Biochemist: The target is an ABC transporter ATP-binding protein from Streptococcus pneumoniae, possibly a single domain: MATFIGRTNIIPANLEKRSDGAYIVFSDGYALRMPALDQVEEQAIHVSIRPEEFIKDESGDIEGTISDSVYLGLNTEYFIETGFASKIQVSEESTFEEELQKGNRIRLRINTQKLNIFSADGSQNLIKGVNHGM

The starting binder is an antibody Fv: VH: QVKLVESGGGVVQPGRSLRLSCEASGFTFPNFRMHWVRQAPGKGLEWVAVIRADGNQKYYADSVKGRFTISRDNSKNTVFMQMDSLRAEDTAVYYCHRGTKISYTVYSYWGQGTLVTVSS VL: DIQMTQSPSTLSASVGDRVTITCRASQSVDKYLAWYQQKAGKAPKLLIYKASNLASGVPSRFSGSGSETDFTLTISSLQPDDVATYYCQQYLPESRTFGQGTKVEIK

In silico complex, binder last:
Amino acid sequence: MATFIGRTNIIPANLEKRSDGAYIVFSDGYALRMPALDQVEEQAIHVSIRPEEFIKDESGDIEGTISDSVYLGLNTEYFIETGFASKIQVSEESTFEEELQKGNRIRLRINTQKLNIFSADGSQNLIKGVNHGM
Amino acid sequence: QVKLVESGGGVVQPGRSLRLSCEASGFTFPNFRMHWVRQAPGKGLEWVAVIRADGNQKYYADSVKGRFTISRDNSKNTVFMQMDSLRAEDTAVYYCHRGTKISYTVYSYWGQGTLVTVSS
Amino acid sequence: DIQMTQSPSTLSASVGDRVTITCRASQSVDKYLAWYQQKAGKAPKLLIYKASNLASGVPSRFSGSGSETDFTLTISSLQPDDVATYYCQQYLPESRTFGQGTKVEIK
């Protein structure tokens, strides 16, 4: 289950090292290549993803189901169930004319350039020593 | 492919009523807001009304508030506009319109329109 | 309703000229501004959305700029195919309004 603290989703995952570098690996096996973590040792991590950094994308690798929505004026917030987390909060602009409803399927991608990656105890931001916007 | 077909236009006297219909296909109609836009002969475009995908919220241009009612039947992929107390200035081609999708390709879809003429 | 005021109402220019159309909103619409092209007898065609993004299939000679209340459509090199009436439209979630239109002609 994802934790929502402030305006961000906090999702447990693992940093794994593979032959081509560091990956963020979620509980269902979904994995993201993260070059910014190439110099960081394998460990349990928490991935902080703001609602607007989940992007609706028909070619996206994340499948989810809408469990609820809240209209907030210029933005609409969706609550989404995925294979690696429940109750993920996703924000999209309300000016887009497609309005997803409870039970609809959605595909997402993560804007990997705007993630924060923390040690499992939350004490360290694991990408702050990197010069890239990852 | 996206298709919008308007019907129900005609010639009526001032003060009378008409009901427009727009049948949609080629997309997941229940997930989209739908609009009516009109264009008087030789004049510019005028937005008239919008209805949200679930039908629960409706908004109107000031020029038609209280006289026009937008509605939808998601089981039939159809948008309606009930036009009451028609006036000469309501004479126009009425278009059903689906706005933009948020995918990597952005399109705006319009029907061919249905003509409403209000004259004595 | 939010009023959208376009200028000029009519524009006559030569092939190859840079053409600029402006649109002013009576109150802020953030960047939720679209530009449409309408040729005689045809339904409008979306050119620009979110003030500056080119819609699919639109030639790169079209561009848009601006935010809040002041917006501009530019055609960098006018072509005969660009003869049309152009409309700005605000598209905040709960309302829409069009500008009165700008007719572009080749002289």

Where do they meet?

Structural biologist: Mainly along the target's acidic stretch from Glu93 to Gln101, with Tyr71 and Leu74 nearby. All structures and binding effects here are predictions, not laboratory measurements. HC and LC mark the antibody's heavy and light chains, each numbered sequentially; unlabelled residues are the target's.

Biochemist: With that as the template, what do HC Arg33Gln, HC Tyr104Phe and LC Asp30Asn do?

Structural biologist: HC Arg33, in CDR-H1, salt-bridges Glu99 and hydrogen-bonds the Ser94 and Glu97 backbones. HC Tyr104 grazes Asp57, and LC Asp30 has no stable contact. The candidate scores about level, so the template stays. HC Gln33 hydrogen-bonds Glu99 and HC Phe104 rests against Lys56, Asp57 and Glu58, perhaps offsetting the lost salt bridge.

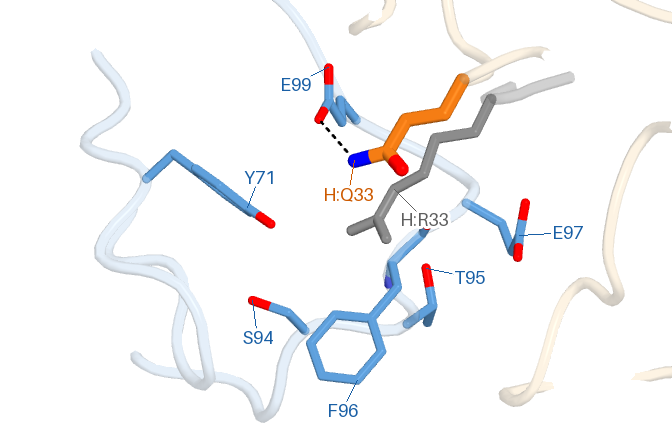
HC Arg33Gln, with the old side chain gray, the new one orange, and target residues including Glu97 and Glu99 blue. In every panel, a dashed line is a polar contact in that particular model; the description keeps to bonds found in a majority of the models.

Biochemist: And HC Arg33Lys with LC Tyr32Asp?

Structural biologist: The arginine pairs with Glu99; LC Tyr32 hydrogen-bonds Glu93 and touches Thr95. Computed binding is essentially unchanged, and neither replacement is kept. HC Lys33 bonds to the Ser94 and Phe96 backbones, possibly compensating for LC Asp32 placing negative charge beside Glu93.

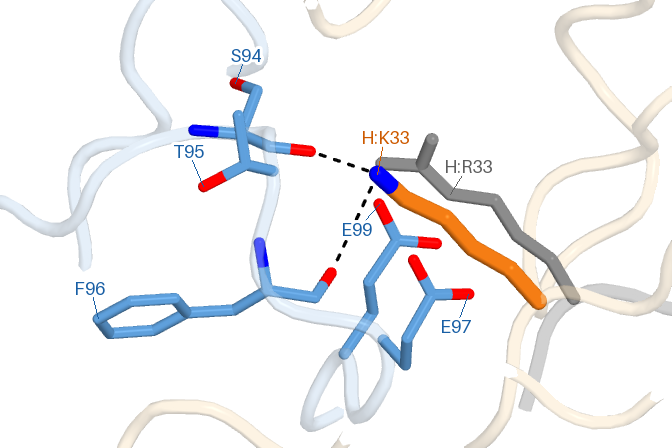
HC Arg33Lys with Ser94, Phe96 and Glu99.

Biochemist: What about HC Asn31Ile, HC Phe32Arg and HC Arg33His?

Structural biologist: This CDR-H1 segment lies against Glu97, Glu98 and Glu99, sharing backbone hydrogen bonds with the target loop. The candidate is a far poorer predicted binder. It cannot be placed reliably, so contacts offer no explanation.

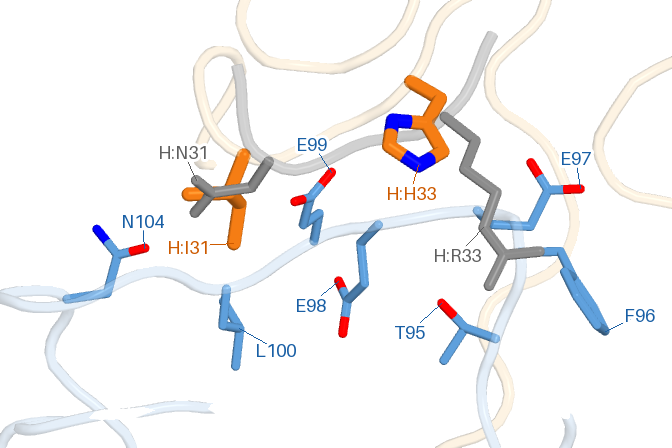
HC Arg33His and HC Asn31Ile with Glu97, Glu98 and Glu99.

Biochemist: HC Tyr104Gly and LC Asp30Leu?

Structural biologist: The CDR-H3 tyrosine only brushes Asp57, and the CDR-L1 aspartate lacks a partner. Computed binding goes up, making this the template. HC Gly104 skims Glu58, LC Leu30 makes no lasting contact, and HC Asn31 gains a hydrogen bond to Asn104. The contacts explain little, though shedding negative charge may suit this acidic site.

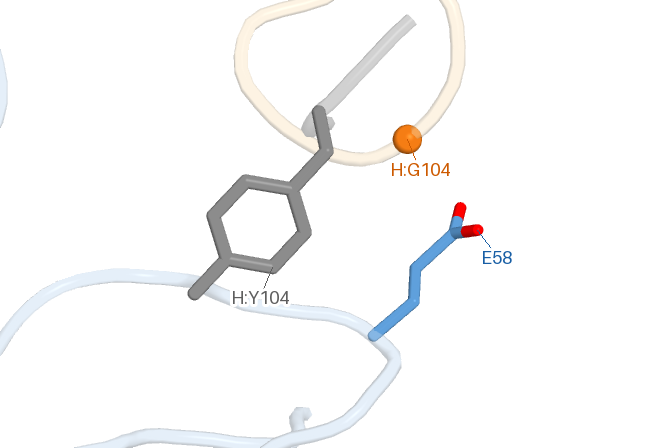
HC Tyr104Gly near Glu58, with the old binder overlaid on the new pose.

Biochemist: How about HC Arg52Ser with LC Lys50Ser?

Structural biologist: HC Arg52, in CDR-H2, leans on Tyr71 and salt-bridges Glu99; LC Lys50, in CDR-L2, pairs with Glu93. This scores below the template and is dropped. The short, neutral serines lose those salt bridges, the likely cause.

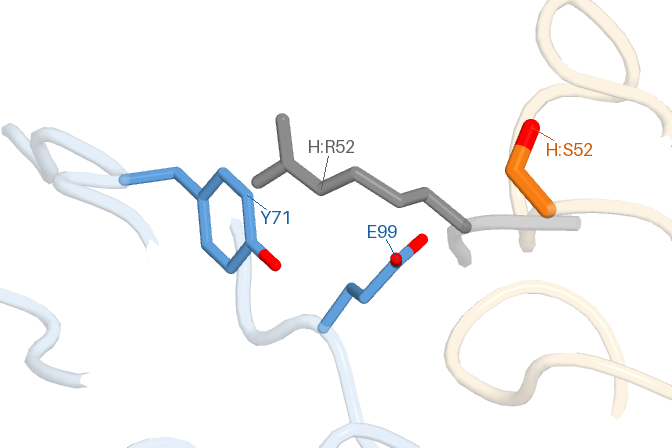
HC Arg52Ser with Tyr71 and Glu99.

Biochemist: And HC Asn31Met with HC Lys101Glu?

Structural biologist: HC Asn31 bonds to Asn104 and the Glu99 backbone, while HC Lys101 salt-bridges Glu58. The candidate is expected to be a weaker binder, so the template stands. Methionine touches Glu98 but loses Asn104, and the charge reversal breaks the Glu58 pairing. Either loss could matter.

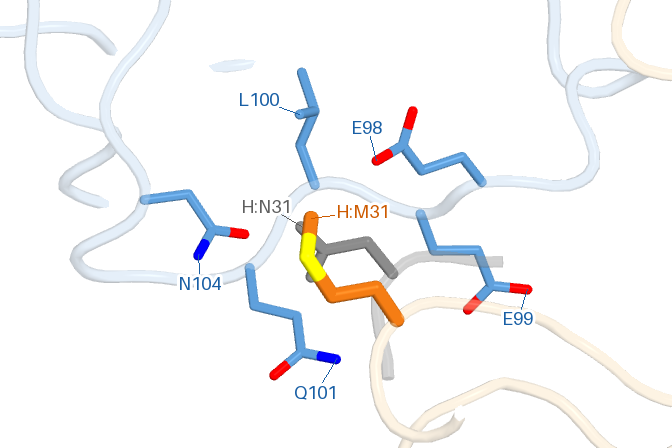
HC Asn31Met with Glu98, Glu99 and Asn104.

Biochemist: What happens with HC Arg33Gly and LC Tyr91Phe?

Structural biologist: The arginine engages Ser94, Glu97 and Glu99; LC Tyr91, in CDR-L3, sits against Thr95. Computed binding goes down, and neither is retained. Glycine keeps only the backbone bond to Glu97, which the phenylalanine scarcely reaches. HC His35 also loses its Glu97 hydrogen bond, suggesting a looser hold on the loop.

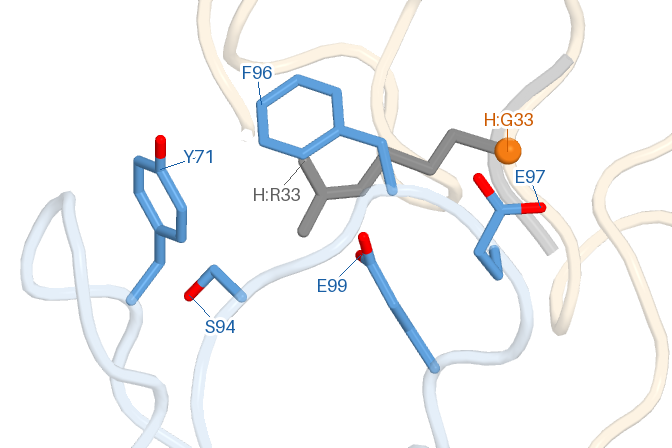
HC Arg33Gly with Ser94, Glu97 and Glu99.

Biochemist: HC Met34Ile and HC Ala53Ile?

Structural biologist: HC Met34 has no consistent target contact; HC Ala53 touches Glu99 and bonds to it through its own backbone. This is a better predicted binder and becomes the template. HC Ile53 lies against Glu99 and Gln101, while HC Ile34 stays off the target. The larger CDR-H2 side chain may fit more snugly, although HC Ile34 could act indirectly.

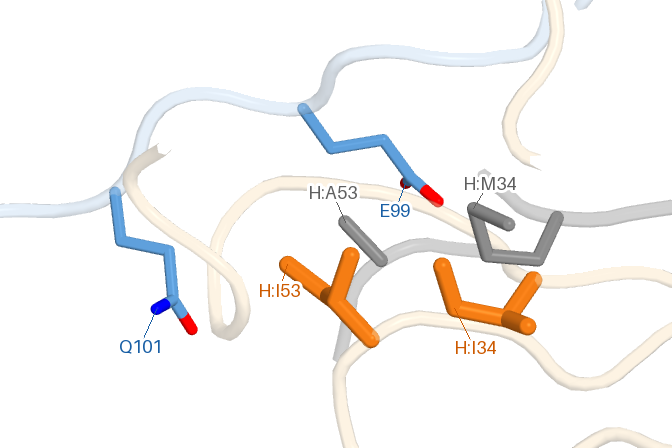
HC Ala53Ile and HC Met34Ile with Glu99 and Gln101.

Biochemist: What of HC Arg33Leu, LC Tyr32Ser and LC Arg96Ala?

Structural biologist: HC Arg33 salt-bridges Glu99, LC Arg96 salt-bridges Glu97, and LC Tyr32 contacts Leu74, Glu93 and Phe96. The candidate scores far below the template and is set aside. No trustworthy complex emerges, so blaming the lost positive charges is conjecture.

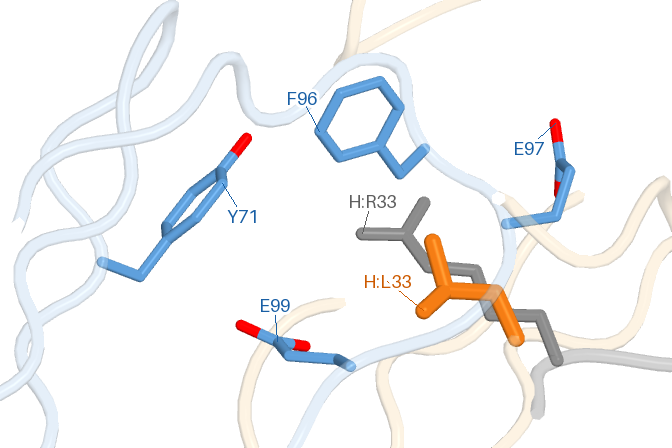
HC Arg33Leu with Tyr71, Phe96, Glu97 and Glu99.

Biochemist: And HC Asn31Ala with HC Gly99Ser?

Structural biologist: The asparagine bonds to Asn104 and the Glu99 backbone; HC Gly99, in CDR-H3, just grazes Glu97. Computed binding goes down sharply, leaving the template in place. Serine hydrogen-bonds Glu97, but alanine loses the asparagine's side-chain bonds and the antibody shifts position, which may outweigh that gain.

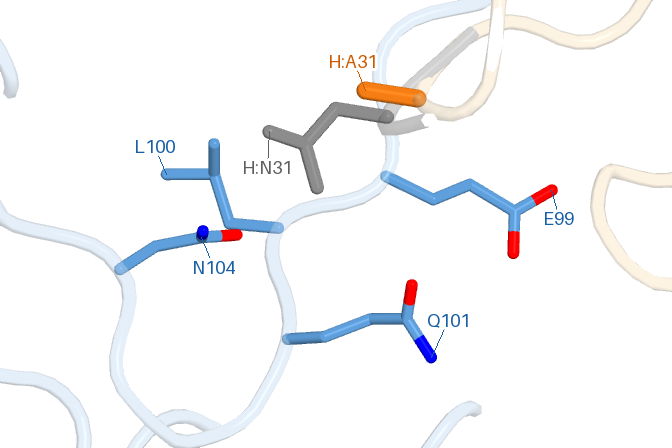
HC Asn31Ala with Glu99, Gln101 and Asn104.

Biochemist: How do LC Tyr91Arg and LC Leu92Val fare?

Structural biologist: LC Tyr91 now rests on Phe96, and LC Leu92 brushes Leu74. The candidate is a poorer predicted binder and is not kept. LC Arg91 salt-bridges Glu97, while the valine has no stable partner. Here the new pairing may not repay the lost aromatic contact.

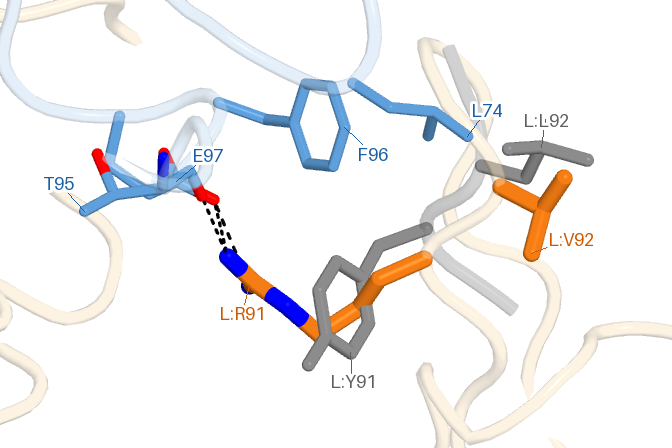
LC Tyr91Arg and LC Leu92Val with Leu74, Phe96 and Glu97.

Biochemist: HC Asn31Pro and HC Arg52Leu?

Structural biologist: Both original residues engage Glu99, with the asparagine also reaching Asn104 and the arginine Tyr71. This is expected to be a much weaker binder and is discarded. Its placement is uncertain; proline might distort CDR-H1, and leucine cannot form a salt bridge.

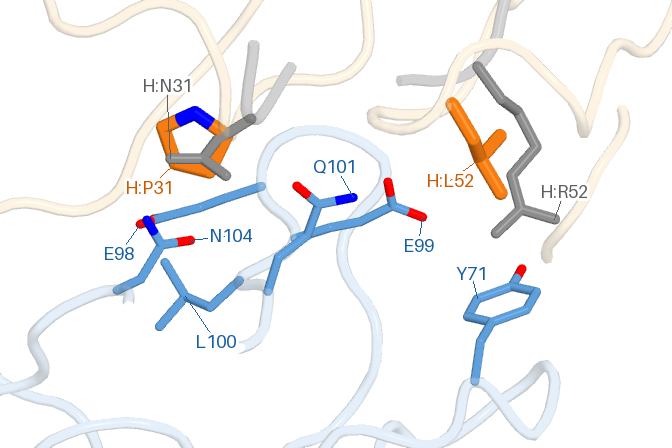
HC Asn31Pro and HC Arg52Leu with Tyr71, Glu99 and Asn104.

Biochemist: What about HC Pro30Ser, HC Gly99Met and LC Tyr91Arg?

Structural biologist: The proline lightly touches Gln101 and the glycine Glu97, while the tyrosine lies against Phe96. This scores above the template and replaces it. The HC Ser30 backbone bonds to Gln101. HC Met99 contacts Phe96 and uses its backbone to bond to Glu97, while LC Arg91 salt-bridges Glu97 and hydrogen-bonds Thr95. Since LC Tyr91Arg also appears in a poorer candidate, context seems important: methionine may supply the Phe96 contact that the tyrosine gives up.

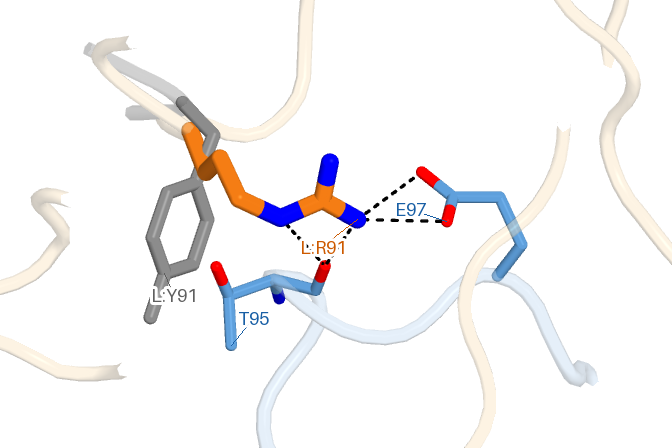
LC Tyr91Arg with Thr95 and Glu97, the old binder overlaid on the new pose.

Biochemist: And HC Asp54Gly, HC Thr105Asn and LC Leu92Val?

Structural biologist: Neither heavy-chain residue steadily meets the target, and the leucine skims Leu74. Computed binding stays about the same, as does the template. Valine settles against Leu74 and LC Glu94 bonds to Tyr71, but other CDR-L3 contacts with Ser94 and Thr95 disappear, plausibly an even trade.

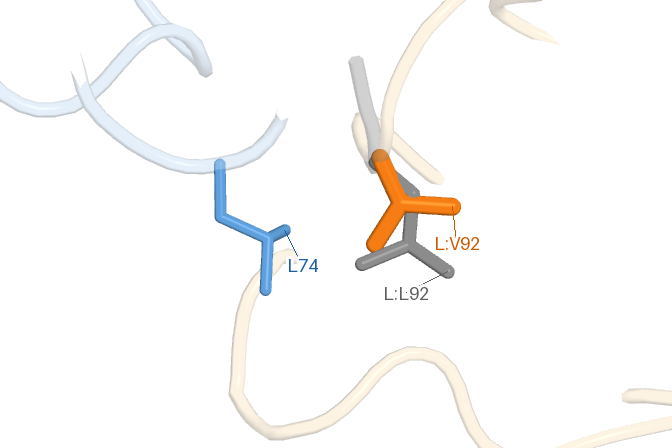
LC Leu92Val with Leu74.

Biochemist: HC Arg33Ile and LC Tyr49Met?

Structural biologist: The arginine's side chain engages Glu99 and the Ser94 and Phe96 backbones; LC Tyr49, a framework residue, lies against Phe96. The candidate is a much poorer predicted binder and is dropped. Isoleucine touches Phe96 and Glu97, and methionine touches Glu97. Losing the arginine's polar network, the aromatic contact, or both is probably responsible.

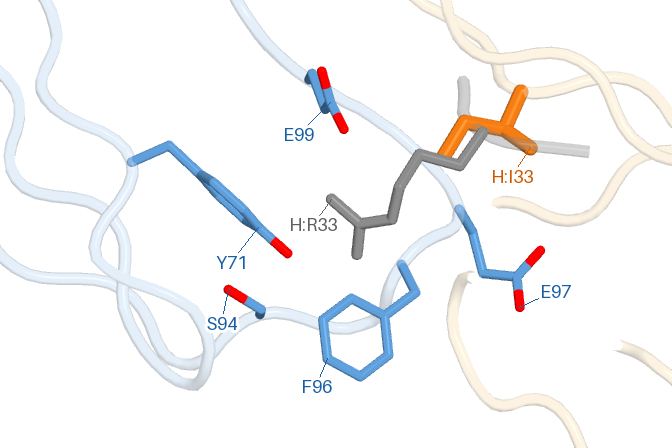
HC Arg33Ile with Ser94, Phe96 and Glu99.

Biochemist: Which design comes out best overall?

Structural biologist: The template carrying HC Pro30Ser, HC Met34Ile, HC Ala53Ile, HC Gly99Met, HC Tyr104Gly, LC Asp30Leu and LC Tyr91Arg. It is a far better predicted binder than the start, with a confidently modelled interface: VH: QVKLVESGGGVVQPGRSLRLSCEASGFTFSNFRIHWVRQAPGKGLEWVAVIRIDGNQKYYADSVKGRFTISRDNSKNTVFMQMDSLRAEDTAVYYCHRMTKISGTVYSYWGQGTLVTVSS VL: DIQMTQSPSTLSASVGDRVTITCRASQSVLKYLAWYQQKAGKAPKLLIYKASNLASGVPSRFSGSGSETDFTLTISSLQPDDVATYYCQQRLPESRTFGQGTKVEIK

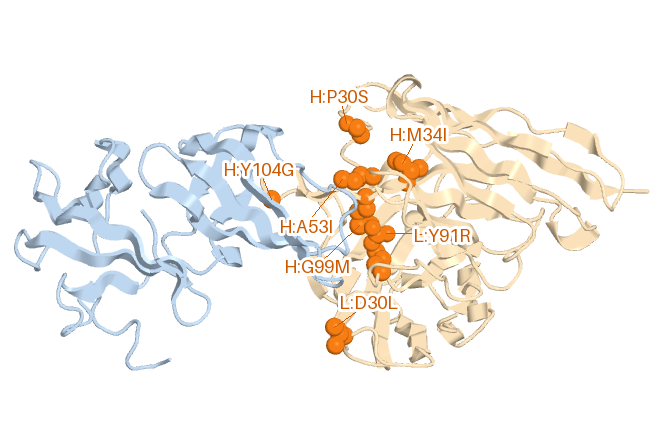
The final complex, target pale blue and binder pale orange, with side chains that differ from the start as orange spheres.

Biochemist: So what does this target want from a binder?

Structural biologist: The predictions favor positive side chains facing its glutamates: HC Arg33 and HC Arg52 at Glu99, LC Arg91 and LC Arg96 at Glu97, and LC Lys31 and LC Lys50 at Glu93. Charge seems to need nonpolar support, with HC Met99 and LC Tyr49 around Phe96, LC Leu30 and LC Tyr32 at Leu74, and HC Ile53 against Glu99 and Gln101. They also favor keeping HC Asn31 and a long hydrogen-bond donor at HC position 33, where glutamine and lysine appear tolerated.

They disfavor glycine or aliphatic residues at that position, nonpolar replacements for HC Asn31, and removing salt bridges without compensation. Because every candidate combines replacements, these single-position preferences remain inferences.